# Mutational analysis of a minibinder against a VapC ribonuclease

The target was a VapC toxin family PIN domain ribonuclease from the TACK group.

Target sequence: MYYLDTSALVKRYVSKPSSDIVDRIFSECYRGISRISFSYWNVAEAAVVFDKYERRLGLSAKRLMRDLLREMRTLARLHRLVVVDVSPKVLRGSVKVVLKHHIYVADALQIASATMARSSIFVTGDRDLAKVAEDEGLKVIYVG

Starting binder sequence: DEDRVRFRREDVLAFMEFVGDEEDAEEDARAVEALFSSSSASSSGSVSASDLSAFLYEASGLPPLSAEELEGAFAALREQ

Predicted structure:
Amino acid sequence: MYYLDTSALVKRYVSKPSSDIVDRIFSECYRGISRISFSYWNVAEAAVVFDKYERRLGLSAKRLMRDLLREMRTLARLHRLVVVDVSPKVLRGSVKVVLKHHIYVADALQIASATMARSSIFVTGDRDLAKVAEDEGLKVIYVG
Amino acid sequence: DEDRVRFRREDVLAFMEFVGDEEDAEEDARAVEALFSSSSASSSGSVSASDLSAFLYEASGLPPLSAEELEGAFAALREQ
């Protein structure tokens, strides 16, 4: 199962370098070969990223967010996506990752969420976060 | 081949009911009826993967899906 951090997730909806890798992961998911996971936190962060693209590139942040939410609901209802809650348990796991790896809590949350979802593969465009994920025993697909 | 993969009205209705909101059910049913009112879909009772992909994008906002992706999604529905 692939966990997508925010930098990977947004590449599904905004064409960027390595979007083809993210699209192949979603194709495996629809075809029943794999499942994907991400947190409700990643959905909230995606809004920040889409707002930046609207301000800088004139894209519609509302349309991008709509497309994300509809695909998320469809895949979750088909049992092909696991959406991780921002729970006290996940937040406590995040604290452990912060104190071990000395990273921002938002990044630690994504590692803790991947562990909660029992994902084996962490997909990220962030080299520093990729290293933390490897140290935590996750395989990494770099999409940066 | 995308043209060889076809989807029946009943299966498309079931998919829309399963993934859609209850409050949209009447609107979704009307949209599916309109899709199957085209001359080729009306006579065969089925639509191609490419027609279904365009319909789902318009009706639900899903990214355009390939025939294989649609087959996988409908297979997941049948396993419910």

All structures and binding outcomes described here were computed, not measured.

## The binder's loops and neighbouring helices

Candidate 1 introduced D21G/L65R/G72R into the starting design, which served as the first template (the best design so far). In the binder's loops, Asp21 had formed salt bridges with target Arg73 and Arg77, and Leu65 had rested against target Tyr30. The backbone of Gly72, in helix 5, had hydrogen-bonded to target Arg80. The candidate scored far below the template, and no reliable binding pose emerged. Removing an acid while adding two arginines probably suited this arginine-rich surface poorly.

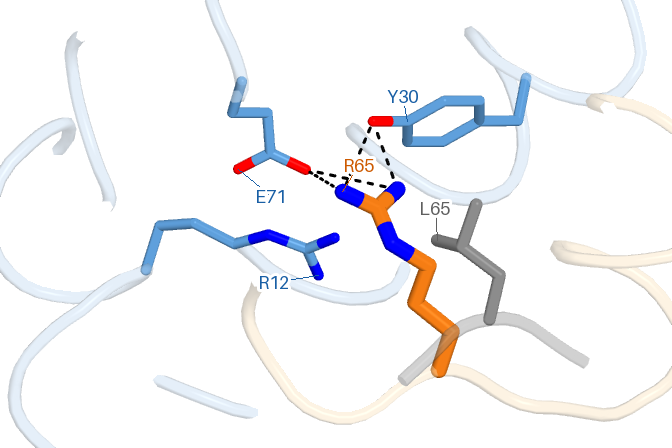
Close-up of L65R, with the old side chain in gray, the new one in orange, and target Arg12, Tyr30 and Glu71 in blue. These views use one predicted model apiece and draw its polar contacts as dashes; the text counts only contacts that most of the models share.

Candidate 2 carried G20K/A76K. The backbone of loop residue Gly20 had hydrogen-bonded to target Arg77, while Ala76 in helix 5 had touched target Leu78. This pair scored below the template. The binder could not be placed with confidence, but either lysine may have been repelled by nearby target arginines.

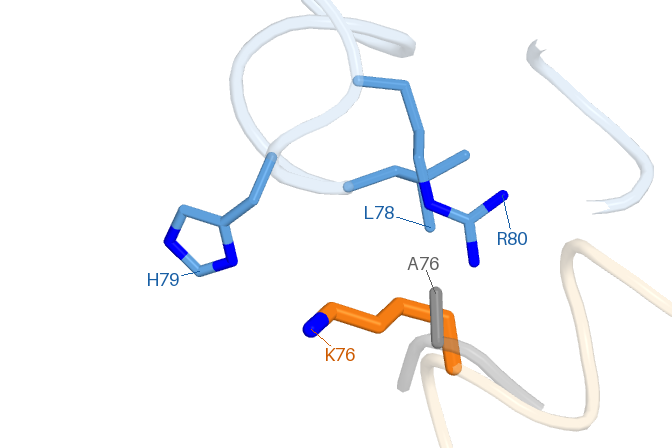
A76K with target Leu78, His79 and Arg80.

Three loop residues changed in candidate 3, G20V/D21E/G61T. Gly20 and Asp21 had both engaged target Arg77, with Asp21 also reaching Arg73, and Gly61 had grazed target Asp67 and Arg70. The design scored below the template and gave no dependable pose. Because charge was conserved, the cause may have been lost glycine flexibility or the longer reach of glutamate.

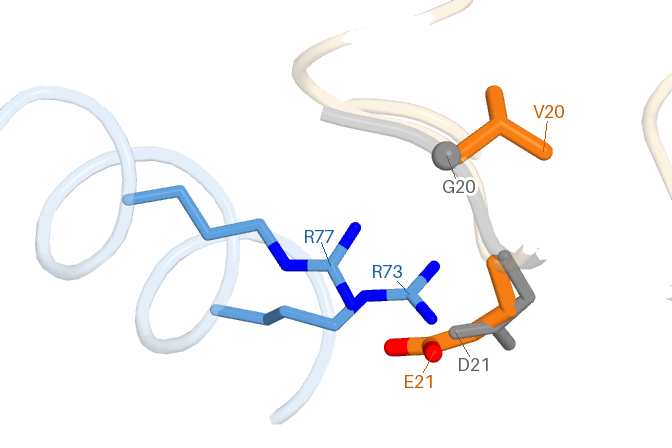
G20V/D21E laid onto the template's pose, with target Arg73 and Arg77.

Candidate 4 combined F18Y/L62Y. Phe18 in helix 1 had lain against target Arg77 and Leu78, and loop residue Leu62 against target Glu71 and Thr74. It scored about level with the template, which was retained. Tyr18 kept the old packing and added hydrogen bonding to target Arg77, while Tyr62 contacted target Arg70 and hydrogen-bonded to Thr74. The loss of the backbone bond from binder Val19 to target Arg77 may have offset these gains.

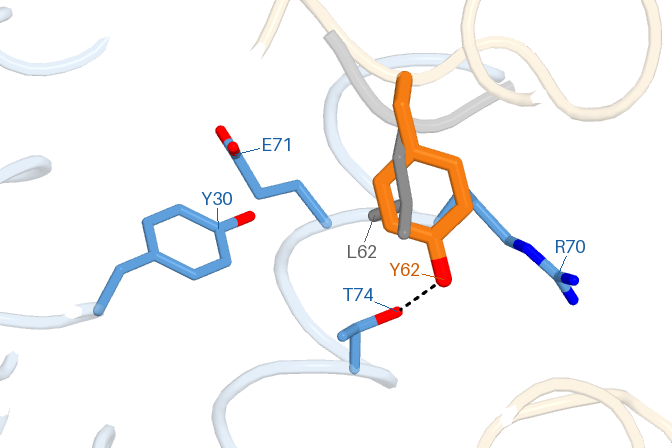
L62Y with target Tyr30, Arg70, Glu71 and Thr74.

In candidate 5, F15E/V19T altered two helix 1 residues that had both contacted target Leu78. Val19 had also touched target Thr74 and bonded through its backbone to Arg77. The result scored far below the template. No trustworthy complex was predicted, plausibly because charged and polar groups made poor partners for the nonpolar side chain of target Leu78.

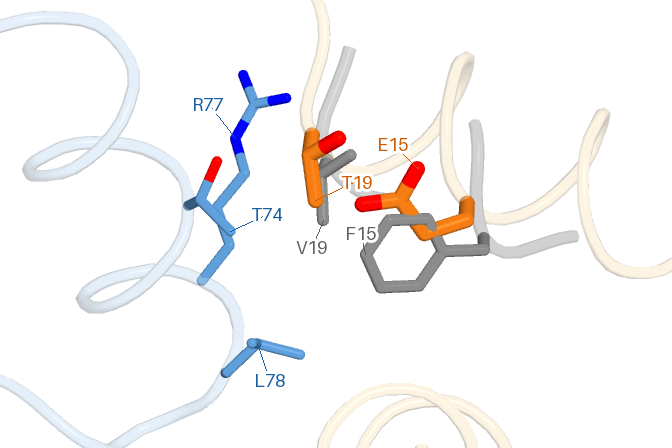
F15E/V19T with target Thr74, Arg77 and Leu78.

Candidate 6 placed E68R/E69K/A76F in helix 5. Glu68 had formed a salt bridge with target Arg31, Glu69 had hydrogen-bonded to target Ser27 and leaned on Tyr30, and Ala76 had met target Leu78. These mutations scored far below the template and left the pose uncertain. Reversing two charges near target Arg31 was a likely cause, although the bulk of phenylalanine could have contributed.

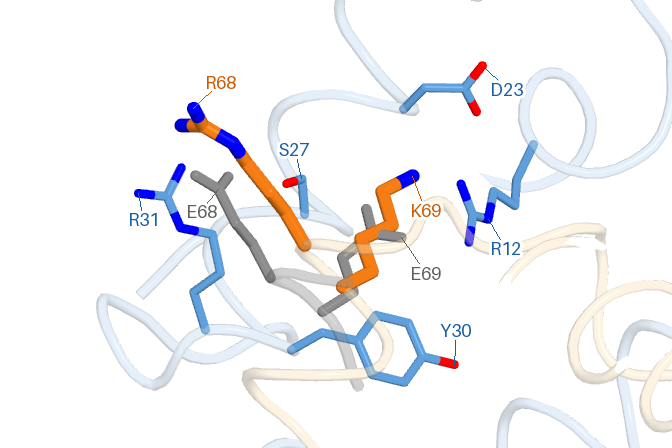
E68R/E69K with target Arg12, Asp23, Ser27, Tyr30 and Arg31.

## The surface around target Tyr30, Thr74 and Leu78

Candidate 7 carried L62Q/A76L. Leu62 had packed against target Glu71 and Thr74, and the small Ala76 had reached only target Leu78. The candidate scored far above the template and replaced it. Gln62 hydrogen-bonded to target Tyr30 and Thr74, while Leu76 spread across target Tyr30, Gly32, Leu78 and Arg80. Binder Tyr57 and Pro63 also gained contact with target Asp67, although Val19 lost its bond to target Arg77 and Pro63 left target Arg12. The amide probably satisfied the two hydroxyl groups while leucine covered more nonpolar surface, but the contributions were not separated.

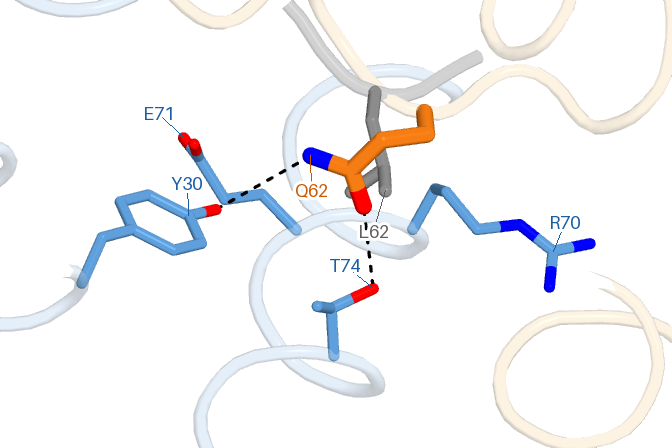
L62Q with target Tyr30, Arg70, Glu71 and Thr74.

Candidate 8 added Q62R/E68A/A73V to this template. Gln62 had linked target Tyr30 and Thr74, Glu68 now only brushed target Arg31, and Ala73 in helix 5 had shared a backbone-to-backbone hydrogen bond with target Tyr30. The combination scored far below the template, with no reliable pose. Arginine may have been too long and too positive to replace glutamine, and the branched valine may have crowded the close backbone contact.

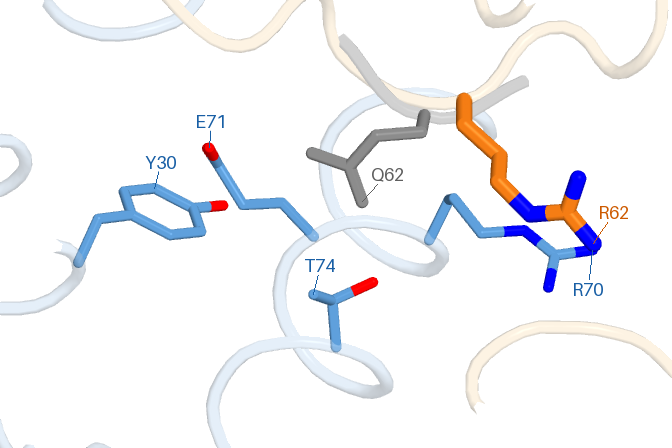
Q62R laid onto the template's pose, with target Tyr30, Arg70, Glu71 and Thr74.

The mutations in candidate 9 were F18N/L77F. Phe18 had covered target Arg77 and Leu78 and made a backbone hydrogen bond to the arginine, whereas binder Leu77 in helix 5 had scarcely reached target Leu78. This design scored far below the template. Asn18 kept the backbone bond but none of the packing, and binder Tyr57 and Pro63 no longer packed against target Asp67. Binder Phe77, Val19 and Pro63 gained packing against target Leu78, Thr74 and Tyr13, respectively, which apparently did not compensate.

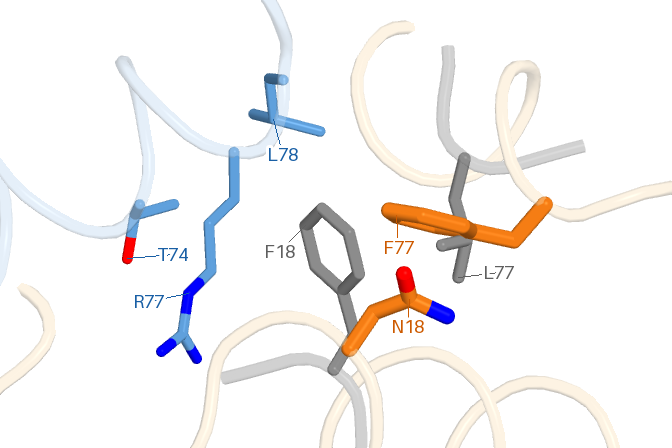
F18N/L77F with target Thr74, Arg77 and Leu78.

## The target's arginine-rich helix and its flank

Candidate 10 paired V19I/Y57H. In the template, the Val19 backbone had bonded to target Arg70, and Tyr57 in helix 4 had both packed against and hydrogen-bonded to target Arg63 and Asp67. The pair scored below the template. The Ile19 backbone bonded to target Arg73 instead, and His57 only skimmed target Arg63, Arg66 and Asp67. Histidine was probably too short to reproduce the tyrosine's contacts.

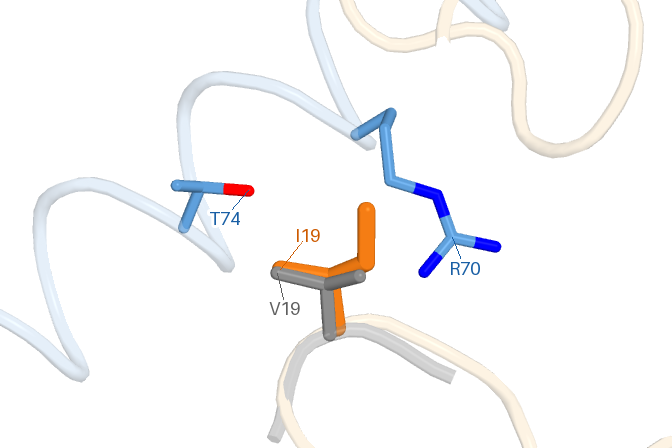
V19I with target Arg70 and Thr74.

Candidate 11 carried Y57F/S60E/E69D. Tyr57 had engaged target Arg63 and Asp67, the Ser60 backbone in helix 4 had bonded to target Arg70, and Glu69 had lain against target Ser27 and Tyr30. It scored far below the template. In a shifted pose, Phe57 moved onto target Arg70, Glu60 grazed target Arg63, and Asp69 kept its predecessor's packing while bonding to target Ser27. Binder Gln62 lost its hold on target Tyr30 and Thr74. Removing the Tyr57 hydroxyl may have helped the binder slip, though this was not isolated.

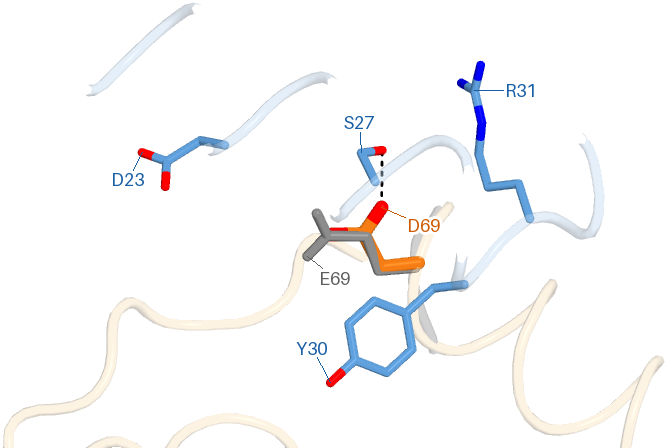
E69D with target Asp23, Ser27, Tyr30 and Arg31.

In candidate 12, V19S/A73L changed two residues that had bonded through their backbones, Val19 to target Arg70 and Ala73 to target Tyr30. The variant scored below the template. The Ser19 backbone bonded to target Arg73, which lost its bond to binder Gly20, and binder Glu68 gained a bond to target Ser27. Leu73 touched target Tyr30 without the backbone bond, suggesting that a larger side chain held the two chains apart.

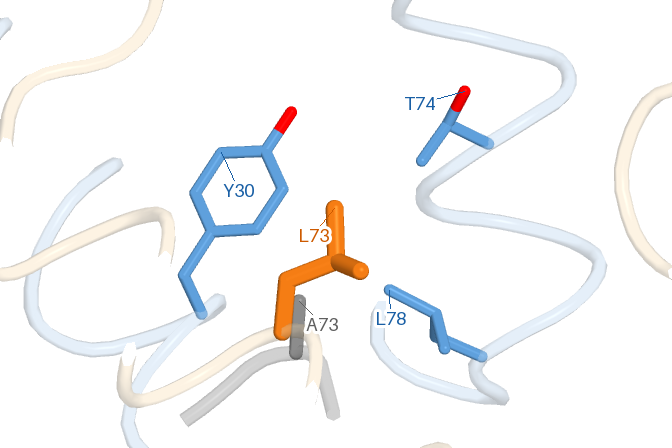
A73L with target Tyr30, Thr74 and Leu78.

Candidate 13 introduced F18H/V19I in helix 1, where Phe18 had contacted target Arg77 and Leu78 and the Val19 backbone had bonded to target Arg70. It scored above the template, and both mutations were carried forward. His18 stayed against target Arg77 and added a hydrogen bond to that residue's backbone. Ile19 packed against target Thr74 and made backbone bonds to Arg73 and Arg77, while binder Gln80 gained contacts with target Leu78 and His79. Histidine plausibly offered a useful mix of flat ring and polar group, although isoleucine may have shared the credit.

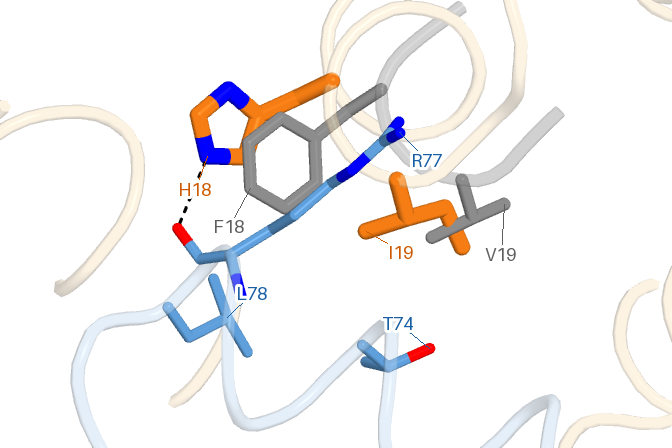
F18H/V19I with target Thr74, Arg77 and Leu78.

## The rim of the interface

Candidate 14 carried D24E/D51A, in helices 2 and 4, respectively. Neither aspartate had made steady contact with the target. The candidate scored roughly even with the template and was not adopted. Glu24, longer by one methylene, formed salt bridges with target Arg70 and Arg73, while Ala51 stayed out of contact. Such bridges may have gained little once the cost of shedding water was paid.

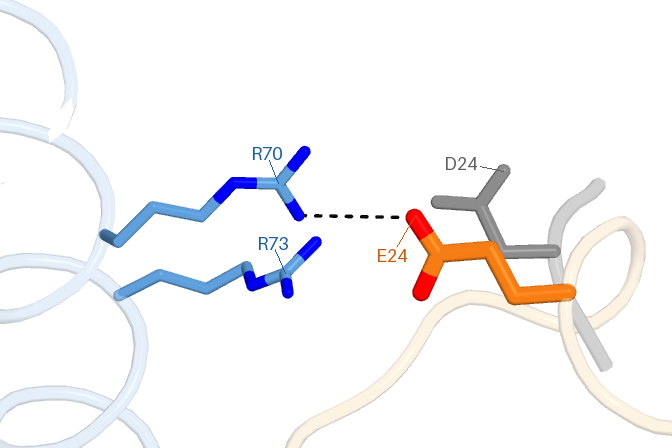
D24E with target Arg70 and Arg73.

Candidate 15, D24E/D51A/L77A, changed the same two aspartates along with Leu77, which had only brushed target Leu78. This set scored above the template and took its place. Glu24 again bridged target Arg70 and Arg73, Ala51 made no steady contact, and Ala77 remained marginal to target Leu78. Binder Ile19 lost its backbone bond to target Arg77. Comparison with candidate 14 pointed to L77A as the deciding mutation in this background, but the contacts did not explain why.

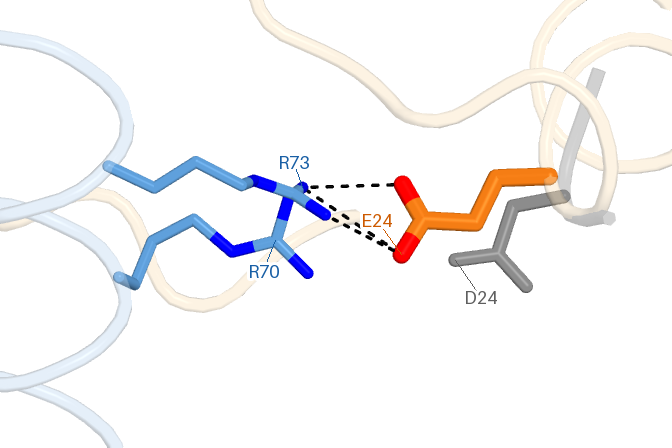
D24E in candidate 15, with target Arg70 and Arg73.

## Contacts from target Arg70 to His79

Candidate 16 combined Q62R/Q80H. Gln62 had hydrogen-bonded to target Tyr30 and Thr74, and the C-terminal Gln80 to target His79. The design scored far below the template. The pose shifted, with Arg62 forming a salt bridge to target Asp23 and lying against Tyr13 and the like-charged Arg12. His80 touched target His79 without a hydrogen bond, and binder His18, Ile19 and Glu24 each lost contact with a target arginine. As in candidate 8, arginine seemed ill-suited to the site that glutamine had occupied.

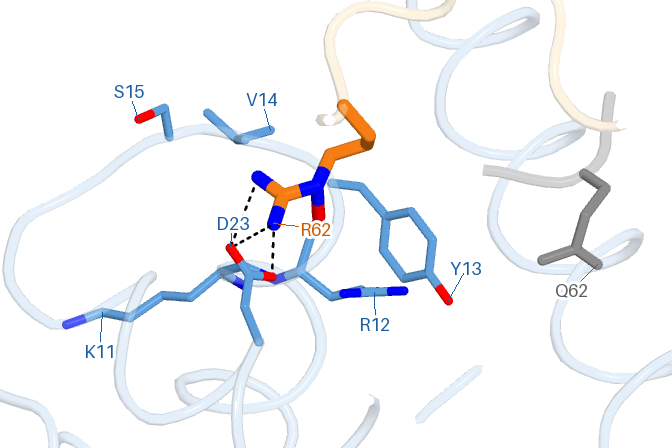
Q62R with the template binder laid onto the new pose, showing target residues including Arg12, Tyr13 and Asp23.

Candidate 17 carried H18E/I19F. His18 had packed against target Arg77 and bonded to its backbone, and the Ile19 backbone had bonded to target Arg73. Together the mutations scored far below the template. Glu18 made only a backbone bond to target Arg77, while Phe19 settled against target Arg77 and Leu78. Binder Asp21 lost its salt bridge to target Arg77, and Glu24 lost its bridges altogether. Removing the ring at position 18, enlarging position 19, or both probably disturbed this charged network.

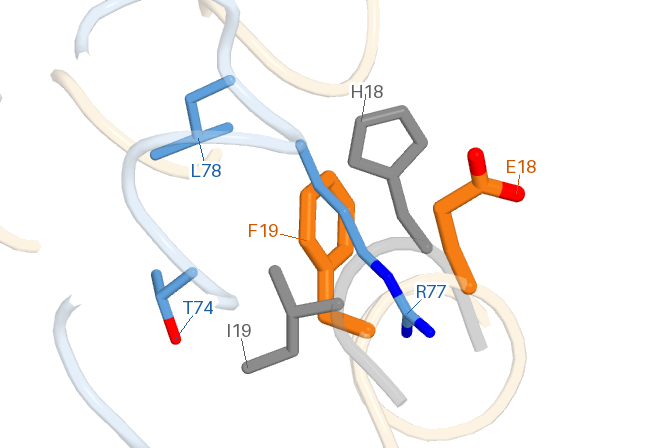
H18E/I19F with target Thr74, Arg77 and Leu78.

In candidate 18, I19W/S60E replaced residues whose backbones had bonded to target Arg73 and Arg70, respectively. It scored far below the template. Trp19 covered target Thr74, Arg77 and Leu78, and Glu60 formed salt bridges with target Arg70 and Arg73. However, binder His18 lost its hold on target Arg77, and Glu24 its bridge to target Arg73. The new side chains appeared to compete with existing partners for the same arginines.

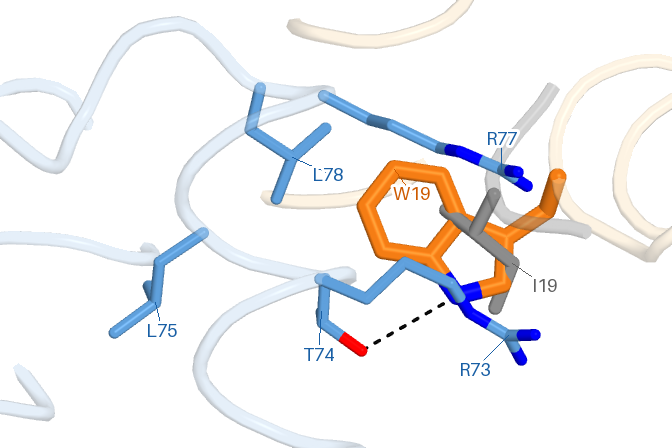
I19W with target Arg73, Thr74, Leu75, Arg77 and Leu78.

## The interface as a whole

The best design was candidate 15, which carried F18H/V19I/D24E/D51A/L62Q/A76L/L77A. It scored far above the starting design, and its interface was predicted with confidence.

Final binder sequence: DEDRVRFRREDVLAFMEHIGDEEEAEEDARAVEALFSSSSASSSGSVSASALSAFLYEASGQPPLSAEELEGAFALAREQ

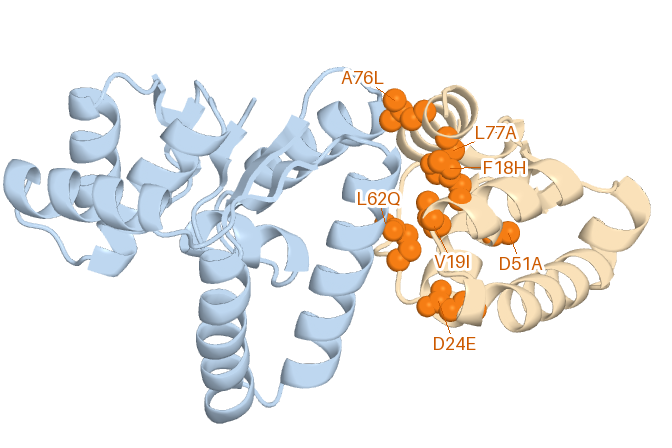
The final complex, with the target in pale blue, the binder in pale orange, and side chains that differ from the start as orange spheres.

Along the target's Arg70, Arg73 and Arg77, the predictions favored a binder with acids at positions 21 and 24 and backbone hydrogen bonds from Ile19, Gly20 and Ser60. Position 18 appeared to need a ring against target Arg77, whether histidine, phenylalanine or tyrosine, and position 19 a medium aliphatic side chain. At position 62, the favored design used a neutral glutamine to link target Tyr30 and Thr74, with Tyr57 reaching target Arg63 and Asp67. In helix 5, it had Leu76 between target Tyr30 and Leu78, Glu69 beside target Ser27, and alanines at positions 73 and 77.

The predictions disfavored every candidate that added lysine or arginine at the interface. They also disfavored those with polar or aromatic side chains at position 19, glutamate at 60, a larger residue at 73, or a replacement for Tyr57. Because mutations were made in groups, these preferences remained inferences. Overall, new contacts were not enough to improve predicted binding when they came at the expense of the established network of salt bridges, hydrogen bonds and packing.